Editing a nanobody against ribosomal protein bS6

The target is bS6, a protein of the small subunit of the bacterial ribosome. The binding site spans a face of its beta sheet, nearby loops and a helix toward the C-terminus, mixing hydrophobic patches with charged side chains.

Target sequence: MSTRRLYETTYIINAALEDAEIEESIARISEYIVQHGGTIQELNRWGRRRMAYPIKKKYNGYYVHCIFEAPPSSIPVIDRYLILDDSVLRHLTLQLSERLIEYRTQRMAAPTEQPAEVSAEKAPAEQATQE

Starting nanobody: QVQLQESGGGLVQAGGSLRLSCAAAGRPLSDFMIGWFRQAPGKEREFVGTMLAGGGITYYADSVKGRFIISRDNAKNTVYLQMNSLKPEDTAVYYCAAEDANILDGPATVYWGQGTQVTVSS

Here is the predicted structure of the unmutated complex.
């Protein structure tokens, strides 16, 4: 009865963990997705990379990309698991709808205009000291 | 960085087949969403098909669906476009493109090949 949709989740595992621990985290996350209605279509280990911004005072993460099919009702449960998993620094889950795929392909094809010199993206940033 | 080079274009009669290759150097193609695009003279570049990272999921433009097939050979770090039942309307320069599939780190750079000419004669 549940409609199934295609989702992608990209998550970052603490790169300071040993490779075996990282593999255990990937296995645990994958098993959780399956146990809660997901069918994994693709799992890509992108490996250790410098993050664009530090997370919890860490500058490197182990990136994993997963595409899976699941009922929409599974997504909040899977997302909460990723939030609570101590090995996961950050994640983002999106539905891979036909509209999103079309948007990404149109964006890819568009001639690259320079972004307008966006004023003030970092203009008074040095006033804010955030943890 | 990744460098892309298309090959395999040429002249083919309508109804024929041709296979294009897009060889990548520098990074594995599994890092990327791969796109095939084409541009006929005097027309805008149009989407042909895409393969998501990992290589198991593809999407195609309606004009080529059922006739074109994207595949990948990870050992050769190469993606292919198999073009069957070719029509004169398929005549164009074909480009492969790769966009980093990482949605967490902000805007992705798109890398383009130089293109390969496909000409379909009636």

Residues are numbered sequentially along each chain, without an antibody numbering scheme. The nanobody's binding loops are CDR1, CDR2 and CDR3. All structures are predictions, and every change in binding is a model's estimate from those structures, not a measurement. Each mutant is made from and compared with the template, the best design so far, initially the starting nanobody.

1. Q: What happens with G54I/D100Y, in CDR2 and CDR3?

A: The calculation strongly disfavors it. In the template, binder Gly54 makes a backbone hydrogen bond to target Glu42, and binder Asp100 forms a salt bridge with target Arg49. The mutant cannot be placed reliably on the target. Crowding by isoleucine or loss of the charge could contribute, but the edits cannot be separated.

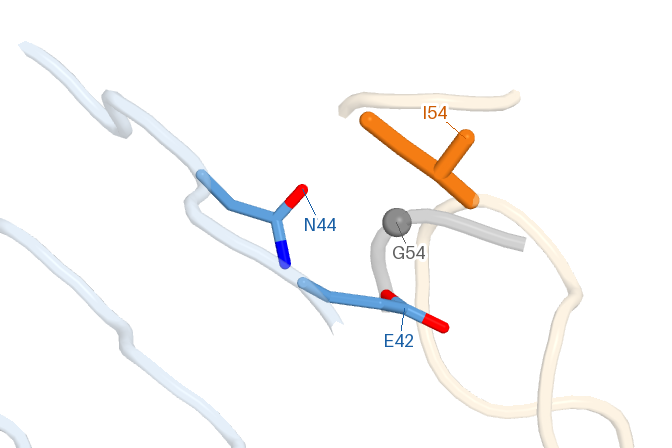
G54I near target Glu42 and Asn44, with the old side chain in gray, the new one in orange and target residues in blue. These views use one predicted model apiece and draw its polar contacts as dashes; the text counts only contacts that most of the models share.

2. Q: How does G55N, in CDR2, fare?

A: It is strongly disfavored. Binder Gly55 only grazes target Glu42, yet asparagine leaves no trustworthy binding arrangement. So slight a contact does not explain the result. Glycine allows backbone angles that most residues resist, and the loop may depend on that freedom.

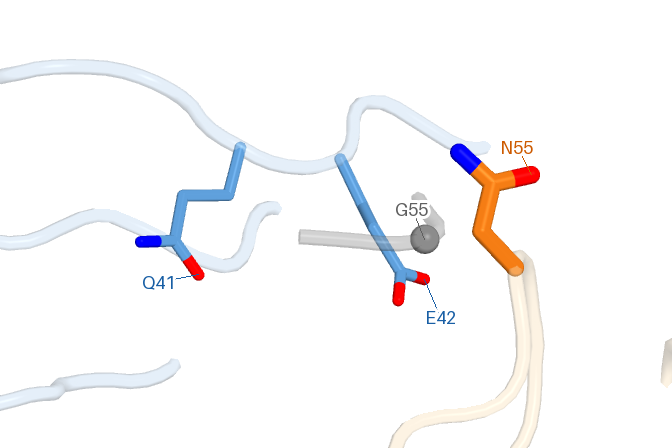
G55N beside target Gln41 and Glu42.

3. Q: What comes of R27Y/A53F, aromatic edits in CDR1 and CDR2?

A: The calculation disfavors the pair. Binder Tyr27 removes a like charge near target Arg49 but finds no lasting contact. Binder Phe53 rests on target Trp46 and His65, where alanine made only glancing contacts. Meanwhile, binder Asn102 loses target Trp46 and Tyr63, and binder Ile103 loses target Glu8. The added bulk may unsettle CDR3.

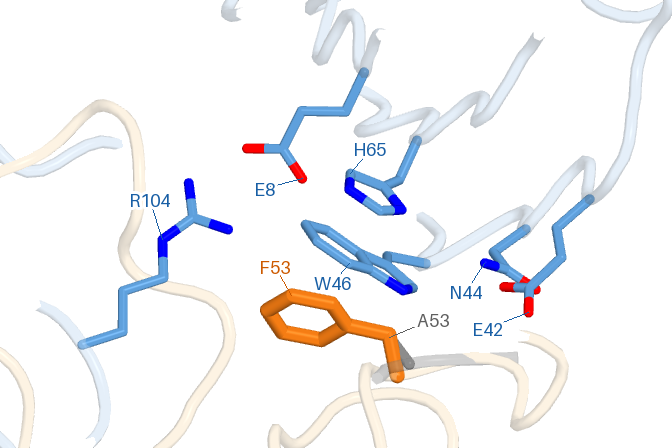
A53F among target Glu42, Asn44, Trp46 and His65.

4. Q: What is the effect of G56A/V110P, in CDR2 and CDR3?

A: This mutant is favored and becomes the template. Binder Ala56 keeps its backbone hydrogen bond to target Glu42 and now also nestles against it, while binder Gly55 gains a bond there. Binder Pro110 contacts target Met108, as valine did. Firmer CDR2 contact may outweigh losing the salt bridge from binder Asp100 to target Arg49, though neither edit is isolated.

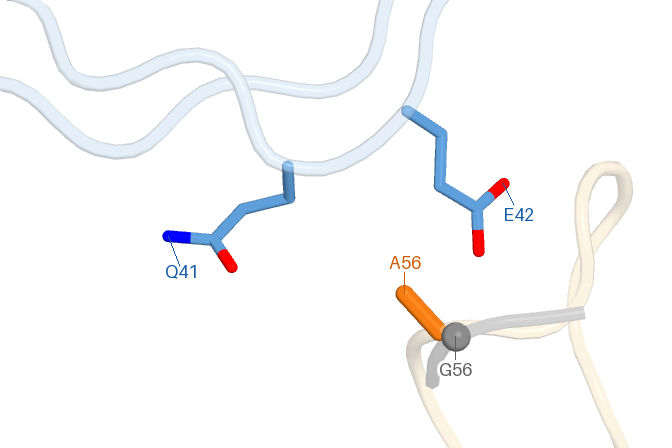
G56A next to target Gln41 and Glu42.

5. Q: How does the calculation treat L104N, in CDR3?

A: It strongly disfavors the edit. Binder Leu104 lies across target Thr10, Ile12, Arg90, His91 and Leu92, with a backbone hydrogen bond to Arg90. With asparagine, no dependable complex emerges. An amide is similar in size but costly to remove from water, so this patch probably wants a hydrophobic partner.

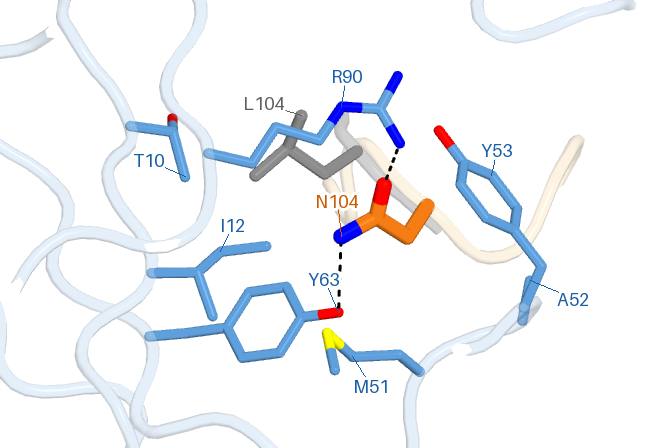
L104N with target Thr10, Ile12, Tyr63 and Arg90.

6. Q: What about A56G/L104V, which shortens side chains in CDR2 and CDR3?

A: The pair is strongly disfavored. Back as glycine, binder position 56 loses its hydrogen bond and only skims target Glu42. Binder Val104 keeps leucine's partners and adds target Tyr63, while binder Ser30 loses its hydrogen bond to target Trp46. Valine may fill the patch less well, but either edit could be responsible.

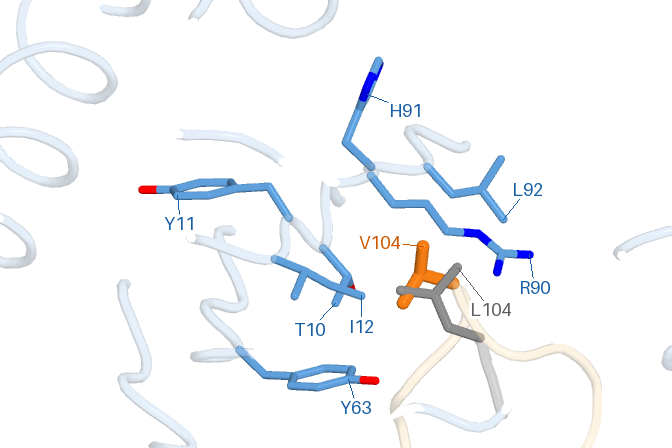
L104V among target Thr10, Ile12, Tyr63, Arg90, His91 and Leu92.

7. Q: Where does M33E/N102L, in CDR1 and CDR3, leave the design?

A: Strongly disfavored by the calculation. Binder Glu33 turns methionine's contact with target Arg104 into a salt bridge and touches target Met108. Binder Leu102 retains target Trp46 and Tyr63 and adds Arg49. However, binder Ile103 comes away from target Leu92 and Leu94, and that hydrophobic loss may outweigh the new charge pair.

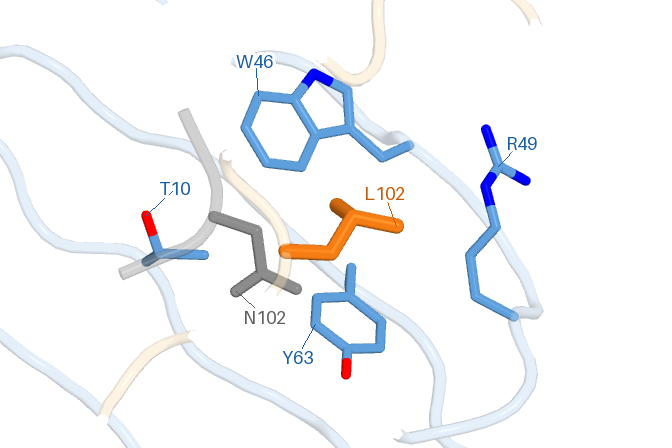
N102L near target Thr10, Trp46, Arg49 and Tyr63.

8. Q: What does I103N do in CDR3?

A: The calculation disfavors it. Binder Ile103 sits against target Glu8, Leu92 and Leu94, whereas asparagine makes a backbone hydrogen bond to target Arg107 in a repositioned complex. The binder's framework gains helix contacts, but its CDR1 loses target Trp46 and Arg49. Isoleucine's hydrophobic bulk appears to hold the nanobody in register.

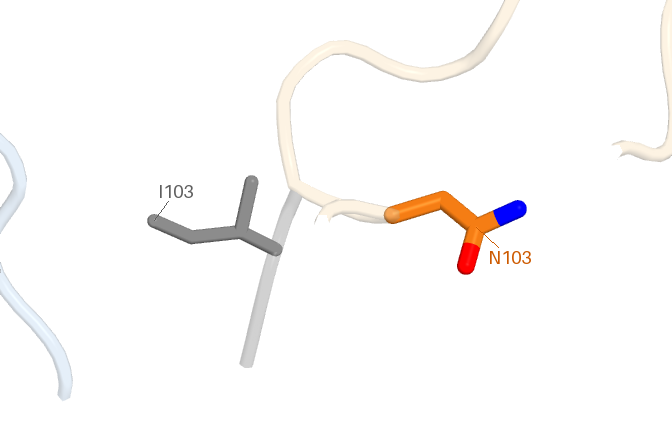
I103N with the old binder overlaid on the new pose, and no target residue near enough to draw.

9. Q: How does N102L perform alone?

A: It is disfavored. Leucine again adds target Arg49 to asparagine's partners, Trp46 and Tyr63, but the nanobody moves. Binder Ser30 and Gly55 lose their hydrogen bonds to target Trp46 and Glu42, respectively. Asparagine may better support the loop's shape. Mutant 7 fares worse on the same template, suggesting that M33E adds its own penalty there.

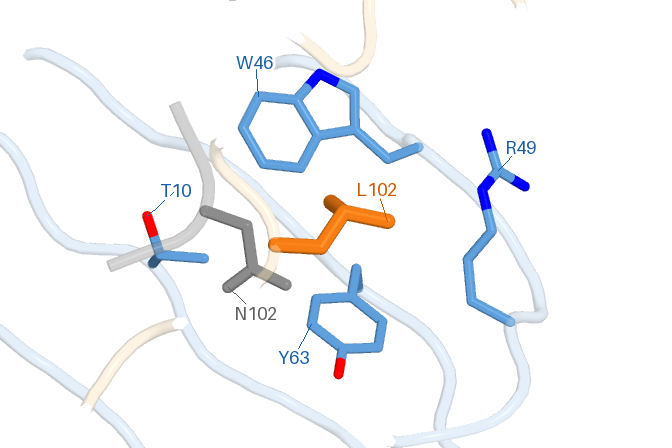
N102L alone, with target Thr10, Trp46, Arg49 and Tyr63.

10. Q: What follows from G55D/L104V, in CDR2 and CDR3?

A: The calculation comes out strongly against it. Binder Asp55 keeps the backbone hydrogen bond to target Glu42 but brings a negative charge near that acid. Binder Val104 loses target Leu92 and the backbone bond to target Arg90. Repulsion and a poorer fit are both plausible, and a new salt bridge from binder Asp105 to target Arg90 does not compensate.

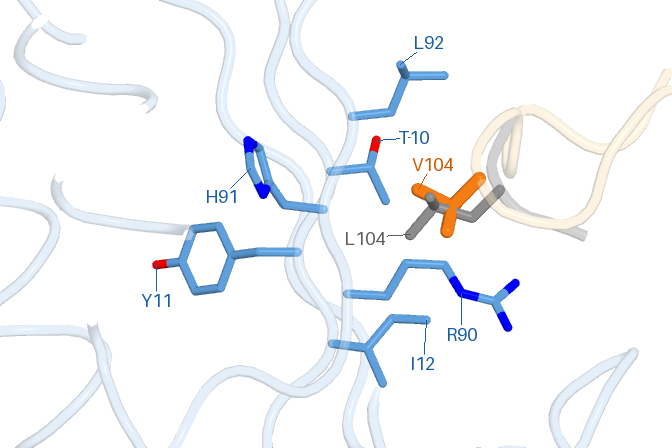
L104V against target Thr10, Ile12, Arg90, His91 and Leu92.

11. Q: What is the result of P110N, in CDR3?

A: The edit is favored and carried forward in the template. Binder Asn110 contacts target Met108 as proline did, and binder Asp105 gains a hydrogen bond to the backbone of target Ala52. Asparagine offers hydrogen-bonding groups that proline and valine lack, and it may let the loop settle differently, although its own contacts do not explain the gain.

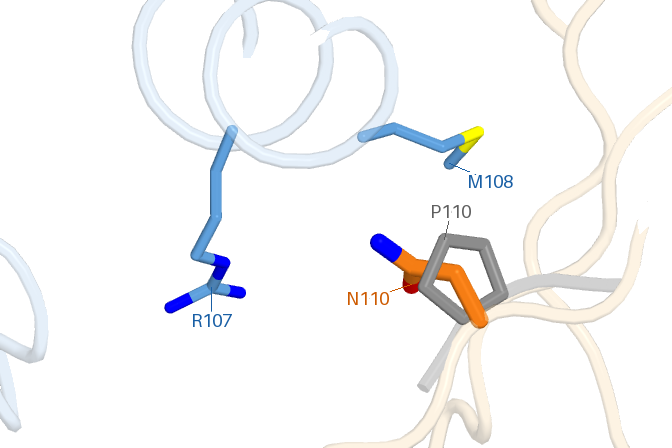
P110N beside target Arg107 and Met108.

12. Q: How is A53P/A56G, within CDR2, judged?

A: The calculation disfavors this mutant. Binder Pro53 leans on target His65, which alanine only brushed. Binder Gly56 keeps its backbone bond to target Glu42 but lacks alanine's packing. Binder Ile57 loses its own bond to target Glu42, and binder Thr50 leaves target Thr105. Either edit may reshape the loop.

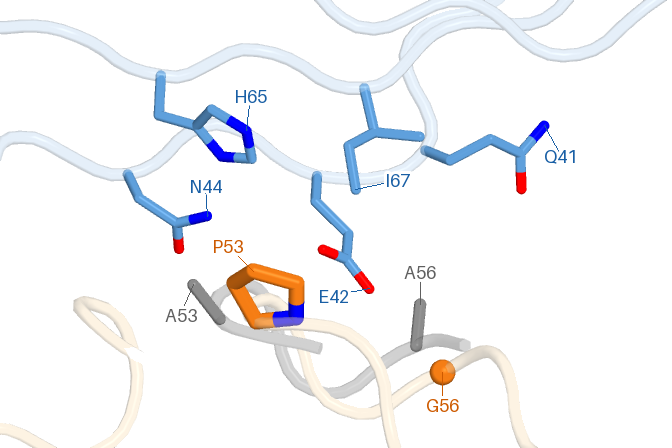
A53P/A56G with target Gln41, Glu42, Asn44, His65 and Ile67.

13. Q: What happens with A53H/L104E, in CDR2 and CDR3?

A: It is disfavored, and the nanobody shifts. Binder His53 reaches target Trp46 and His65 while binder Asn102 loses target Trp46 and Tyr63, echoing mutant 3. Binder Glu104 abandons leucine's patch, merely skirting target Ala52 and Arg90. A charge probably suits that patch poorly, though histidine may share the blame.

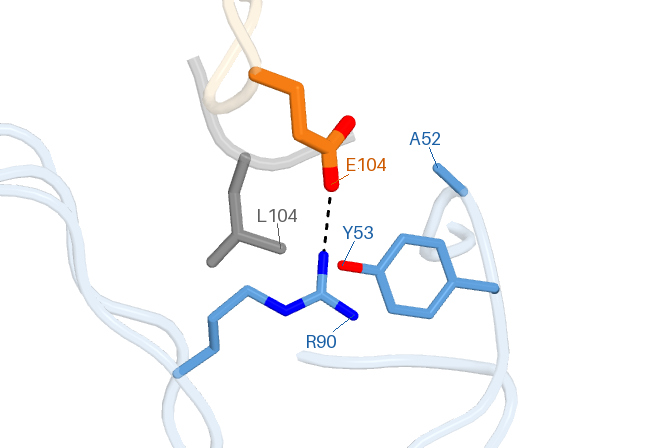
L104E near target Ala52, Tyr53 and Arg90, with the old binder overlaid on the new pose.

14. Q: How does F32Y/E99L, in CDR1 and CDR3, compare?

A: The calculation favors it, and both edits enter the template. Binder position 32 has no persistent target contact with either ring. Binder Leu99 trades glutamate's salt bridge with target Arg107 for packing against target Arg104 and Met108, and binder Asn110 gains a hydrogen bond to the backbone of target Ala110. Leucine suits methionine and arginine's hydrocarbon stem, making it the likelier contributor, but it is not tested alone.

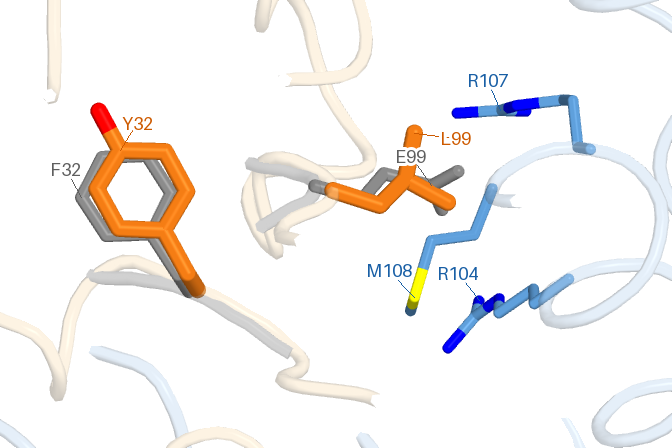
F32Y/E99L with target Arg104, Arg107 and Met108.

15. Q: What does A97V do at the base of CDR3?

A: The calculation is essentially indifferent, so the template keeps alanine. Binder Ala97 and Val97 both touch target Met108. The extra methyl groups seem to be accommodated without finding another partner.

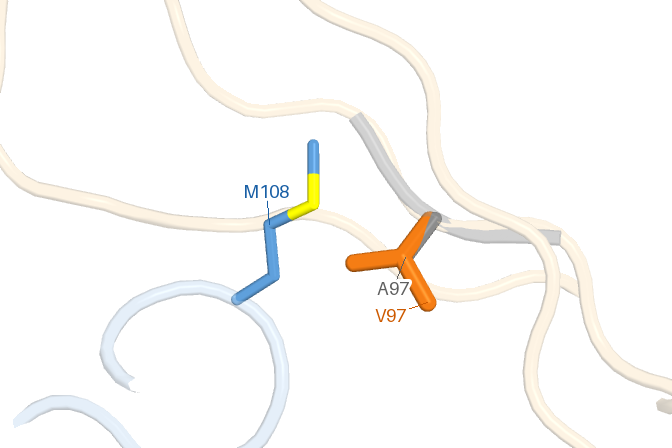
A97V beside target Met108.

16. Q: What comes of S30G/L104Y, in CDR1 and CDR3?

A: This pair is strongly disfavored. Binder Gly30 loses serine's backbone bond to target Trp46. Binder Tyr104 keeps leucine's partners and adds a hydrogen bond to the backbone of target His91, but neighboring binder Ile103 loses target Glu8 and Leu94. The ring may be too bulky, glycine may loosen CDR1, or both.

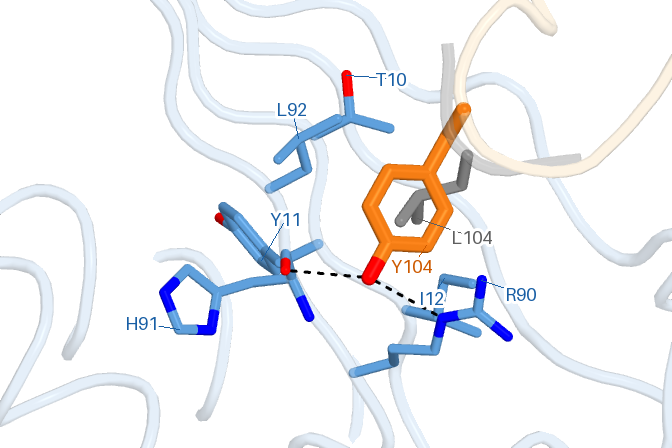
L104Y among target Thr10, Ile12, Arg90, His91 and Leu92.

17. Q: How does S30D/L99Q, in CDR1 and CDR3, fare?

A: The calculation strongly disfavors it. Binder Asp30 loses the backbone bond and hardly meets target Trp46. Binder Gln99 keeps target Met108 but loses Arg104, and binder Gly54 and Ile57 lose their bonds to target Glu42. This fits a preference for a hydrophobic residue at binder position 99, though the edits remain confounded.

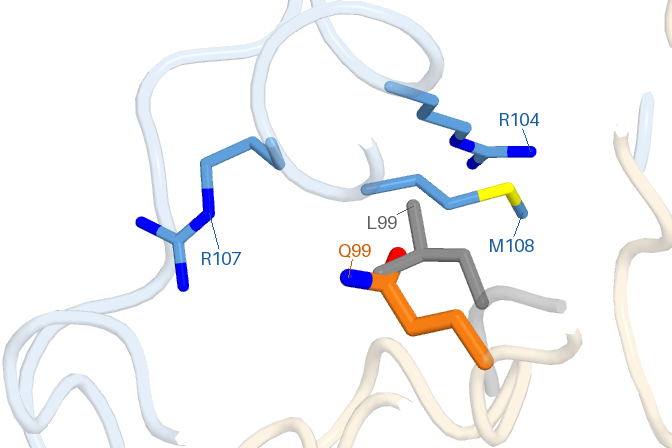
L99Q near target Arg104, Arg107 and Met108.

The best design overall is mutant 14, carrying F32Y/G56A/E99L/V110N relative to the start. The calculation favors it by a wide margin over the starting nanobody, and its interface is predicted with confidence.

Final sequence: QVQLQESGGGLVQAGGSLRLSCAAAGRPLSDYMIGWFRQAPGKEREFVGTMLAGGAITYYADSVKGRFIISRDNAKNTVYLQMNSLKPEDTAVYYCAALDANILDGPATNYWGQGTQVTVSS

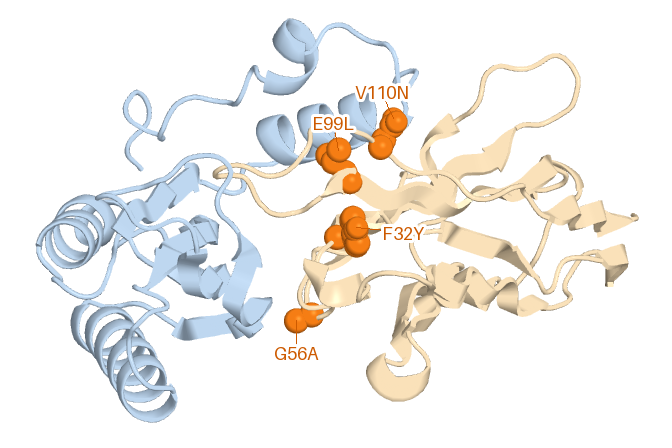
The whole final complex, with the target in pale blue, the binder in pale orange and side chains that differ from the start as orange spheres.

What does this target want from a binder? On the sheet, the predictions favor hydrophobic, aliphatic side chains: binder Ile103 against target Leu92 and Leu94, and binder Leu104 across target Thr10, Ile12 and Leu92. Alongside them, they favor polar binder Asn102 and Asp105 around target Tyr63.

At target Glu42, the predictions favor a compact CDR2 that bonds through its backbone, with binder Ala53, Gly54, Gly55 and Ala56. In CDR1, they favor keeping binder Ser30 at target Trp46, while binder Asp31 pairs with target Arg49. Along the target's helix, they favor binder Met33 and Leu99 against target Arg104 and Met108, with binder Asn110 bonding to the target backbone around Arg107 to Ala110.

Several of these preferences rest on paired edits. With that caution, the predictions favor avoiding larger side chains at binder positions 53 to 55, polar replacements at 99, 103 or 104, shrinking or enlarging Leu104, and salt bridges gained at the expense of hydrophobic packing.